Nanobody design against a Myxococcia phosphoglycolate phosphatase

Target, phosphoglycolate phosphatase (possibly one domain): MAEIKAIAFDFDGVVLENAHVKTEAFVELFAEYGAEAQARVKAHHLDNLGISRFKKFAWIYDNVLHEPLSEEQSKALGERFSALALDKVLAAPFVTGAREALTALVAHCPMFVVSGTPQEELDLIVDRRDLRSSFREVHGSPREKPVILADLLQRYKLSRDELLFIGDGMSDYKAAVAVGVEFLARDTPDLHDQWVSLEVELRPDLRTLVDVVRGWGRV

Starting nanobody: QVQLVESGGGLVQAGGSLRLSCAASGSSFTILKVGWYRQAPGKQRELVATIFRGGGTTYADSVKGRFTISRDNAKNTVYLQMNSLKPEDTAVYYCRHVVRIGDDRYDYWGQGTQVTVSS

A model of the two together, with the target as the first chain:
Amino acid sequence: MAEIKAIAFDFDGVVLENAHVKTEAFVELFAEYGAEAQARVKAHHLDNLGISRFKKFAWIYDNVLHEPLSEEQSKALGERFSALALDKVLAAPFVTGAREALTALVAHCPMFVVSGTPQEELDLIVDRRDLRSSFREVHGSPREKPVILADLLQRYKLSRDELLFIGDGMSDYKAAVAVGVEFLARDTPDLHDQWVSLEVELRPDLRTLVDVVRGWGRV
Amino acid sequence: QVQLVESGGGLVQAGGSLRLSCAASGSSFTILKVGWYRQAPGKQRELVATIFRGGGTTYADSVKGRFTISRDNAKNTVYLQMNSLKPEDTAVYYCRHVVRIGDDRYDYWGQGTQVTVSS
């Protein structure tokens, strides 16, 4: 019977409650224009997830503010947005049970961060939140999650059923399936029905993670 | 090959209880998840409860609070405790194991056990 011998964590929405950080930072960027403008900014941002922030700035200036936007102003907004998002991430609460689980598991098995967050930003956050000692390795973008997971299996001499990947997004699930590693979904309302349809094991937070890991494969 | 043996079915009065068992045997397999399904005459087979590798469970709305799925790893056996049984719970109950053998996934089904709930 295979036991979990290593754990990989997505970061945003799994360790820290910062999945909506980009939305909050984007809305805050336009606070000077009042609540109605912010509501329109928020609606556009949510309708256009995955679209360049610079295209969204252009749209907002044209359709909400009715002001011209120079290339230099757009670049400055991008930098300010990045700074605001970092502040919110550094202030974000832990996912319930995450700190306790990391503390309890660090002596049990190696743990890793596998995140889409740019490597430099991820390193800063992990250091500022005093999380470095919990993780054997911290991996962000541009490296892709399947590549990172496969590399960990090879370097740590793990079979696929010995590595558990914990994620809150479909990209995490797809990476786990592509590599064949075990997966636990951190459940959220937006994806709950998808997790159920996919018959993926899910938890609302990390309060029971120690029990999950210790009991894994006991069925 | 994997062999599944269900037991514990029978006739019981409404309000009563039954415990179904599903024992798995064979060599060189890993159980990924286990489900209980039921099928009443003329109806499609429906999912009743699932237990996952991490110990998580799910239940059909019609049985929540009355049925409990559990496992005994030492006996390689999964149970369905059925309390407060109703006539509409009458069905053939099947266990399903999703297993891995080598690199491949397989579904195995038991032959079924009859549960009859009289009013």
């Amino acid at each position: 019977m295979a036991e979990i011998k290593a754990i990989a964590f997505d970061f945003d929405g799994v360790v820290l409650e910062n999945a909506h950080v980009k939305t909050e930072a984007f809305v805050e960027l336009f606070a000077e224009y009042g609540a109605e403008a912010q509501a329109r900014v928020k609606a556009h941002h949510l309708d256009n997830l995955g679209i360049s922030r610079f295209k969204k700035f252009a749209w907002i200036y044209d359709n909400v503010l009715h002001e011209p936007l120079s290339e230099e102003q757009s670049k400055a907004l991008g930098e300010r947005f990045s700074a605001l998002a970092l502040d919110k991430v550094l202030a974000a609460p832990f996912v319930t049970g995450a700190r306790e689980a990391l503390t309890a598991l660090v002596a049990h098995c190696p743990m890793f961060v596998v995140s889409g967050t740019p490597q430099e930003e991820l390193d800063l956050i992990v250091d500022r939140r005093d999380l470095r000692s919990s993780f054997r390795e911290v991996h962000g973008s541009p490296r892709e999650k399947p590549v990172i997971l496969a590399d960990l299996l090879q370097r740590y001499k793990l079979s696929r059923d010995e590595l558990l990947f914990i994620g809150d997004g479909m990209s995490d699930y797809k990476a786990a399936v592509a590599v064949g590693v075990e997966f636990l979904a951190r459940d959220t309302p937006d994806l709950h029905d998808q997790w159920v349809s996919l018959e993926v094991e899910l938890r609302p937070d990390l309060r029971t993670l120690v029990d999950v890991v210790r009991g894994w494969g006991r069925v | 090959q994997v062999q599944l043996v269900e037991s514990g079915g029978g006739l019981v009065q409404a309000g009563g209880s039954l415990r179904l068992s599903c024992a798995a045997s064979g060599s060189s397999f890993t159980i990924l998840k286990v489900g209980w399904y039921r099928q009443a005459p003329g109806k499609q087979r429906e999912l009743v409860a699932t237990i996952f590798r991490g110990g998580g469970t799910t239940y059909a709305d019609s049985v929540k609070g009355r049925f409990t799925i559990s496992r005994d790893n030492a006996k390689n056996t999964v149970y369905l405790q059925m309390n407060s049984l109703k006539p509409e719970d009458t069905a053939v109950y099947y266990c399903r194991h999703v297993v891995r053998i080598g690199d491949d996934r397989y579904d195995y089904w038991g032959q079924g056990t009859q549960v009859t709930v009289s009013s």

The site includes the target's acidic Asp161, Glu182, Glu199 and Glu201, and its tail from Trp216 to Val219. Residues are numbered sequentially along each chain, without an antibody scheme. Every structure and binding outcome here is a computational prediction, not a measurement. Each round swaps nanobody residues in the running best and is compared with it.

Round 1. Swapping CDR3 arginine 100 to lysine lowers predicted affinity. Arg100 forms salt bridges with the target's Asp161 and Glu182, whereas lysine only grazes Asp161. The charge is unchanged, so arginine's reach and broad guanidinium group probably matter.

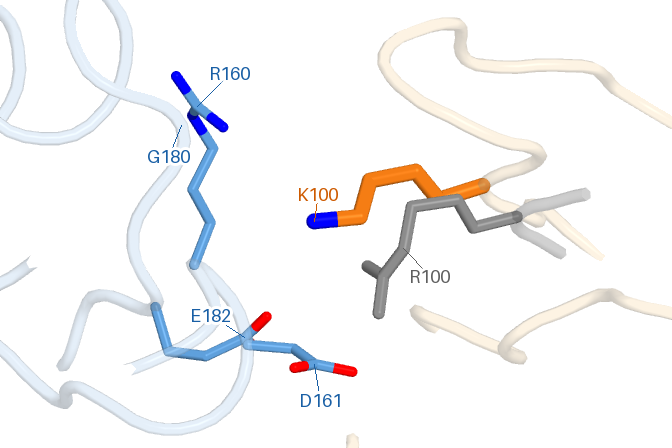
Arginine 100 to lysine near target Asp161 and Glu182, with the old side chain gray, the new one orange and target residues blue. Each close-up shows one of several predicted models, with close polar atoms joined by dashes; the text counts only contacts that most of the models share.

Round 2. Phenylalanine 52 to methionine and arginine 53 to lysine, both in CDR2, give a predicted loss. Phe52 lies against the target's Glu199, Val200 and Glu201. Arg53 pairs with its Glu182, rests on Trp216 and bonds backbone to backbone with Gly217. The variant has no reliable pose, and either swap could be responsible.

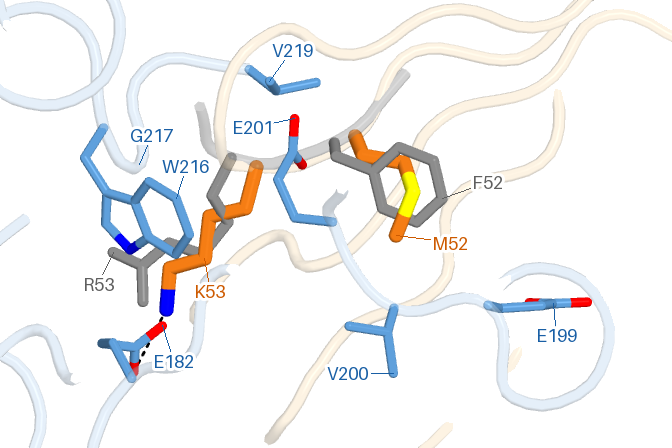
Phenylalanine 52 to methionine and arginine 53 to lysine, with target Glu182, Glu199 and Trp216.

Round 3. With CDR2 isoleucine 51 to valine and arginine 53 to glycine, predicted affinity falls sharply. Ile51 only brushes the target's Val219, so removing Arg53's charged side chain is the likelier cause, although the variant cannot be placed with confidence.

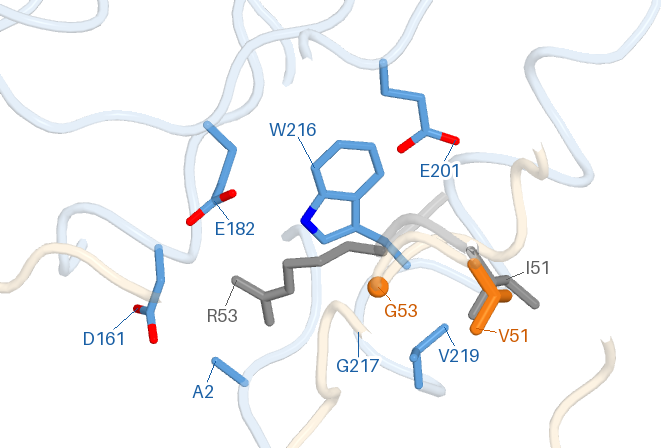
Isoleucine 51 to valine and arginine 53 to glycine, overlaid on the earlier pose, with target Glu182, Trp216 and Val219.

Round 4. CDR1 isoleucine 31 to lysine and CDR2 glycine 54 to arginine weaken predicted binding. Position 31 makes no lasting contact either way. Arg54 reaches the target's Ile4, Val212 and Glu182, but gives up glycine's backbone hydrogen bonds to Glu201 and Arg203. The pose shifts, Arg53 leaves target Trp216 and Gly217, and Gly55 loses its bond to Glu201. The new salt bridge with Glu182 apparently cannot compensate.

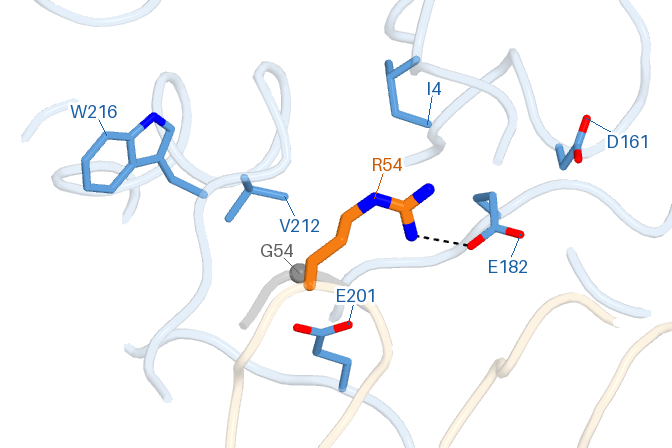
Glycine 54 to arginine, with target Ile4, Glu182, Glu201 and Val212.

Round 5. For CDR3 arginine 96 to leucine, the predicted effect is negative. Neutral leucine cannot keep the salt bridge to the target's Glu199, and the nanobody's Lys33 also loses its packing and hydrogen bond there. Arg96 may help hold this whole cluster together.

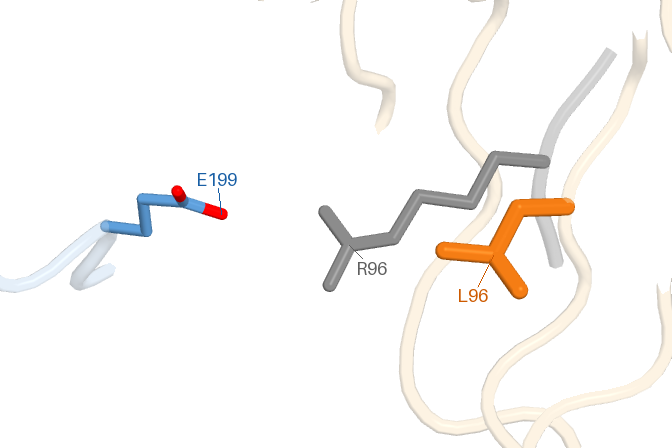
Arginine 96 to leucine beside target Glu199.

Round 6. Arginine 53 to phenylalanine with arginine 96 to serine brings a large predicted loss. No dependable pose emerges. The swaps remove positive partners of the target's Glu182 and Glu199 together, plausibly loosening both patches.

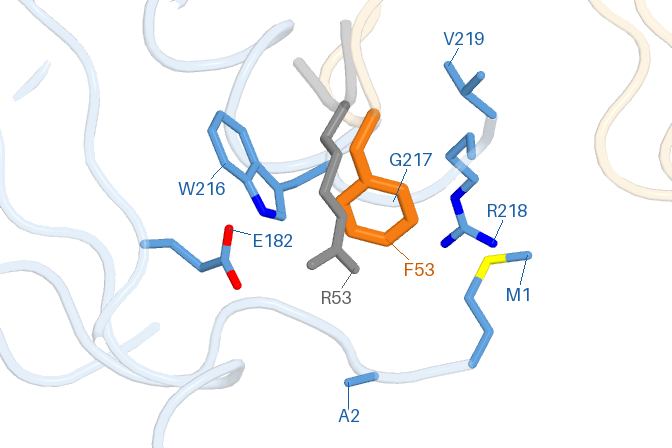
Arginine 53 to phenylalanine, overlaid on the earlier pose, with target Glu182 and Trp216.

Round 7. Predicted affinity falls when arginine 100 goes to asparagine. The short, neutral amide keeps neither salt bridge to target Asp161 and Glu182, and Lys33 stops resting against Glu199. Polarity alone seems insufficient.

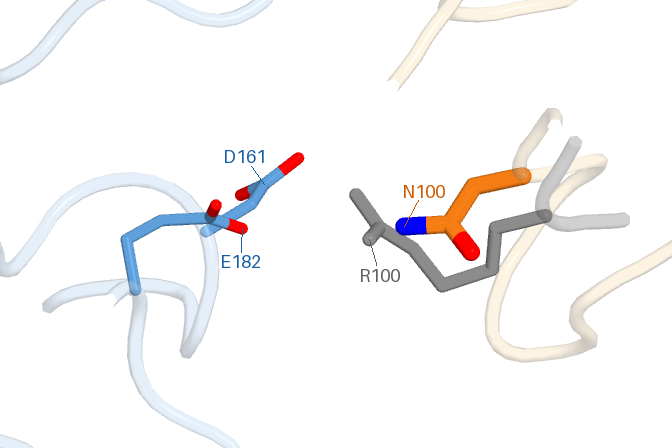
Arginine 100 to asparagine, with target Asp161 and Glu182.

Round 8. Isoleucine 51 to alanine and arginine 53 to glutamate make predicted binding much weaker. The pose is uncertain, but an acid replacing the partner of target Glu182 would be expected to repel it. Shortening Ile51 may contribute too.

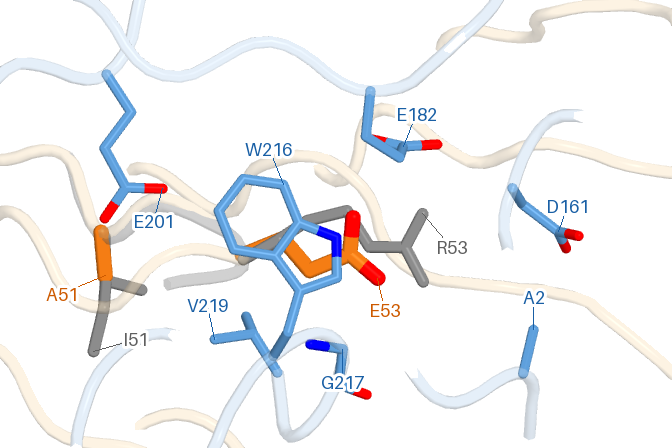
Isoleucine 51 to alanine and arginine 53 to glutamate, overlaid on the earlier pose, with target Glu182 and Val219.

Round 9. CDR1 lysine 33 to tyrosine plus phenylalanine 52 to leucine causes a steep predicted loss. Lys33 pairs with the target's Glu199 and hydrogen-bonds to its backbone, while Phe52 covers the same stretch. Losing both charge and ring may explain why no trustworthy pose is found.

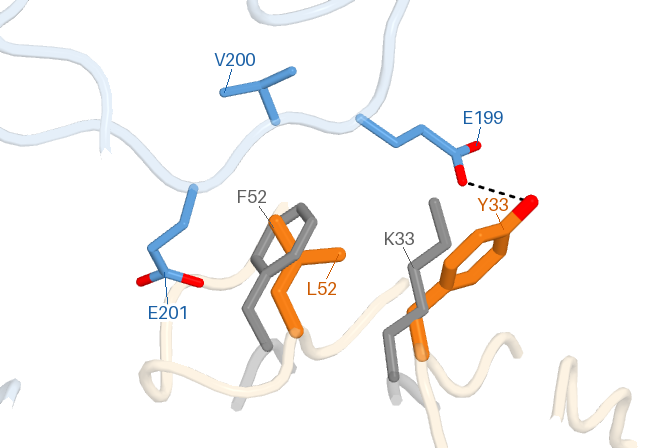
Lysine 33 to tyrosine and phenylalanine 52 to leucine, with target Glu199, Val200 and Glu201.

Round 10. CDR2 threonine 58 to methionine and CDR3 aspartate 104 to glutamate raise predicted affinity, and both are carried forward. Thr58 has no stable contact, but the longer, flexible methionine reaches the target's Val196, Glu199 and Leu202. Framework Tyr37 also gains a hydrogen bond to Glu199. Position 104 stays unengaged, so nonpolar packing is the likelier explanation, though neither swap is tested alone.

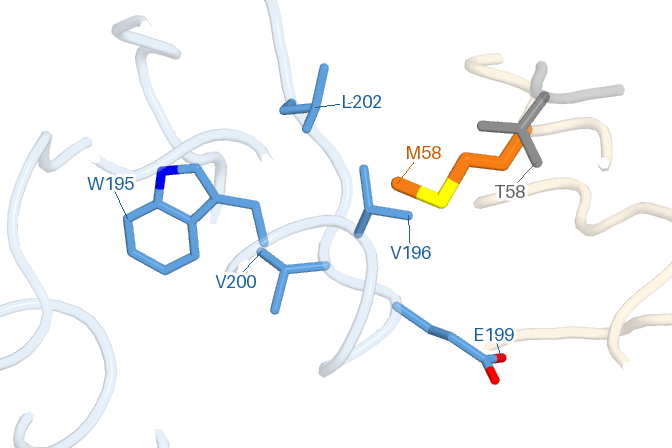
Threonine 58 to methionine, with target Val196, Glu199 and Leu202.

Round 11. Arginine 100 to glutamate has a strongly negative predicted effect. The salt bridge to target Asp161 gives way to a close approach of like charges, and framework Asn73 loses a hydrogen bond to target Gly217. Repulsion probably explains why this costs more than lysine or asparagine.

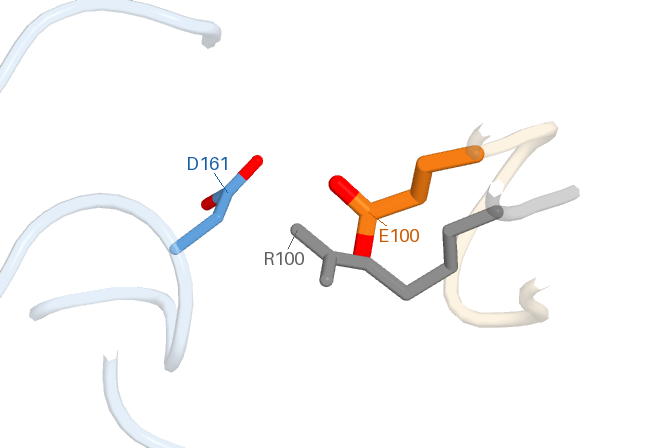
Arginine 100 to glutamate near target Asp161, with the old binder overlaid on the new pose.

Round 12. CDR2 threonine 57 to leucine yields a predicted gain and joins the running best. Neither side chain holds a target contact. Arg53 now nestles against target Gly217, while Asn73 loses its bond to that residue. These contacts do not clearly explain the gain.

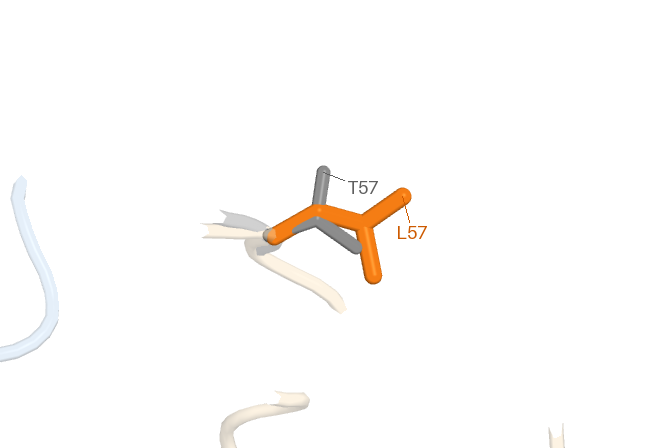
Threonine 57 to leucine, with no target residue close enough to draw.

Round 13. With glycine 54 to tyrosine and CDR3 arginine 105 to threonine, predicted binding is weaker. Tyr54 keeps the backbone bonds and adds packing against target Ile4, Glu201 and Val212. However, Arg105's salt bridge to Glu182 disappears, framework Tyr37 and Leu47 lose their packing against Glu199, and Arg53 loses its backbone bond to Gly217. That bond also breaks in round 4, hinting that bulk at 54 disturbs its neighbor, but the lost charge could equally be the cause.

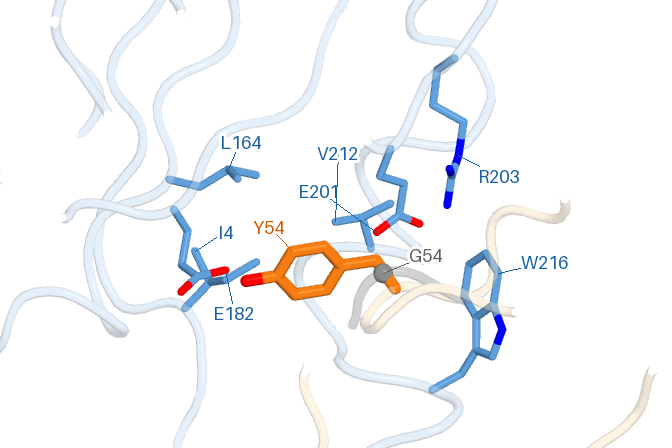
Glycine 54 to tyrosine, with target Ile4, Glu201, Arg203 and Val212.

Round 14. CDR1 threonine 30 to isoleucine and CDR3 glycine 102 to asparagine leave predicted affinity about level, and are not adopted. Ile30 skims the target's Ala2 and Asp161, which threonine does not, and position 102 remains unengaged. Arg53 loses its packing against Gly217.

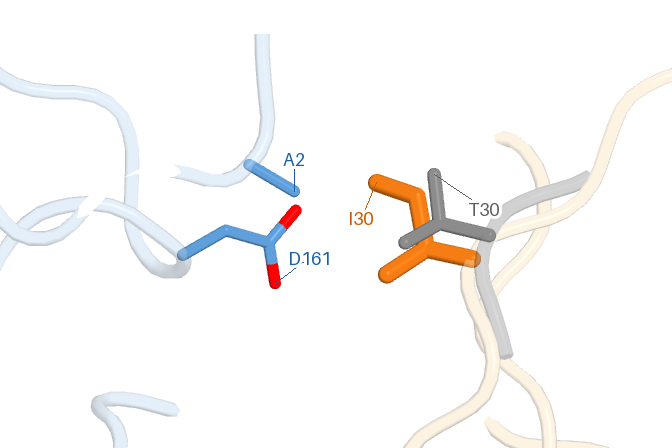
Threonine 30 to isoleucine, with target Ala2 and Asp161.

Round 15. Threonine 30 to isoleucine alone has an essentially neutral predicted effect, so Thr30 stays. Its glancing contacts with target Met1, Ala2 and Asp161 probably bury too little surface to matter.

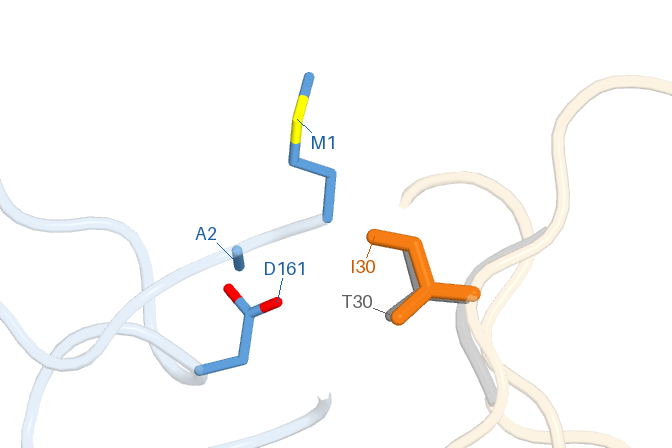
Threonine 30 to isoleucine, with target Met1, Ala2 and Asp161.

Round 16. Predicted affinity falls a long way with phenylalanine 52 to tyrosine and CDR2 glycine 55 to leucine. Tyr52 preserves the ring's contacts and adds a hydrogen bond to the target's Glu199 backbone. Leu55 meets Val219 but forfeits glycine's backbone bond to Glu201, and Asn73 loses its bond to target Arg218. The turn may need glycine's flexibility, although the swaps are not separated.

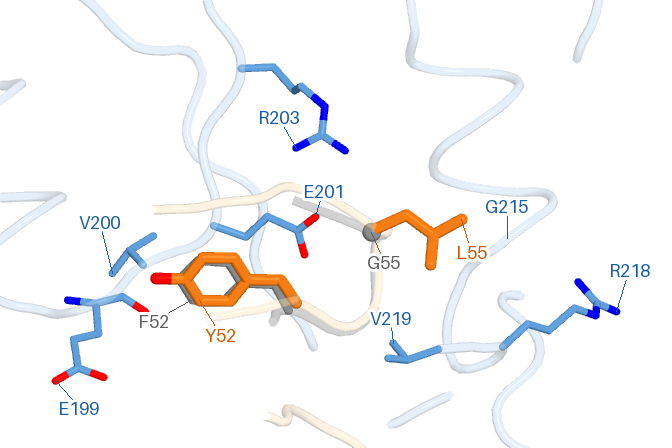
Phenylalanine 52 to tyrosine and glycine 55 to leucine, with target Glu199, Glu201 and Val219.

Round 17. CDR1 leucine 32 to valine with glycine 102 to asparagine strengthens predicted binding, and both are kept. Val32 comes just within reach of target Glu182, while Asn102 has no persistent contact. Elsewhere, Ile51 settles against target Val219, Arg100 bonds to the Gly180 backbone and Asp103 meets Ser159, though Arg53 loses its packing against Gly217. The benefit looks indirect, perhaps through loop shape. Asn102 brings no gain in round 14, which suggests Val32 or the combination is responsible.

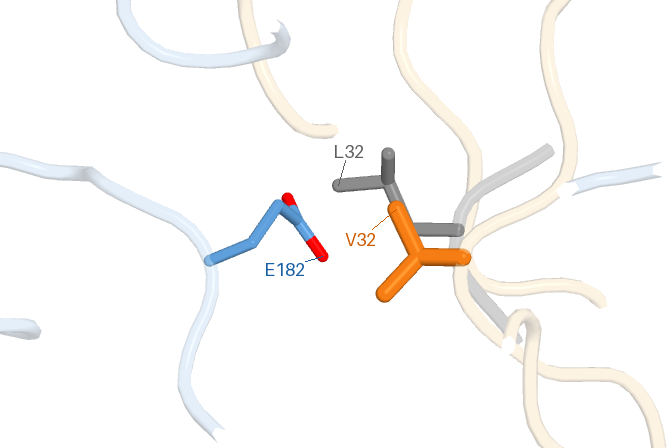
Leucine 32 to valine near target Glu182.

The round 17 design is the overall best, with a confidently modelled interface and much stronger predicted binding than the start. It carries Val32, Leu57, Met58, Asn102 and Glu104, the last now forming a salt bridge with the target's Arg160.

Final nanobody: QVQLVESGGGLVQAGGSLRLSCAASGSSFTIVKVGWYRQAPGKQRELVATIFRGGGLMYADSVKGRFTISRDNAKNTVYLQMNSLKPEDTAVYYCRHVVRINDERYDYWGQGTQVTVSS

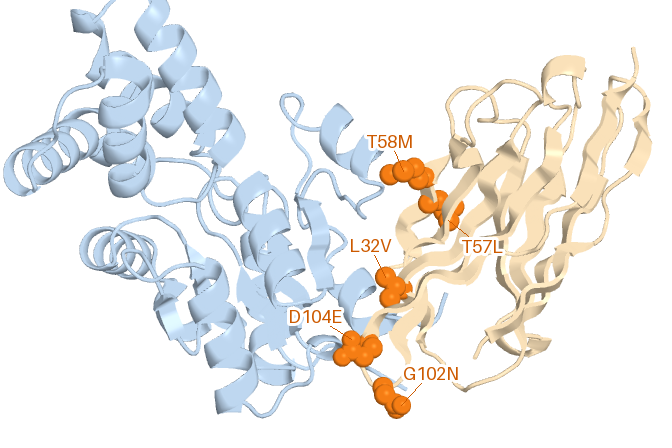
The final complex, with the target pale blue, the nanobody pale orange and side chains that differ from the start as orange spheres.

For this target, the predictions favor positive side chains facing its acids: Lys33 and Arg96 at Glu199, and Arg53, Arg100 and Arg105 around Asp161 and Glu182. The evidence is clearest for Arg96 and Arg100, which are swapped alone. They also favor an aromatic ring at 52 over the target's Glu199 to Glu201, glycines at 54 to 56 presenting backbone to Glu201, and a long nonpolar side chain at 58 near Val196. Acids in CDR3 fit at 103 and 104, facing the target's Arg160. The modelled results argue against acids at 53 or 100, shortening or neutralizing the interface arginines, and adding bulk to the glycine turn, even when it creates new contacts.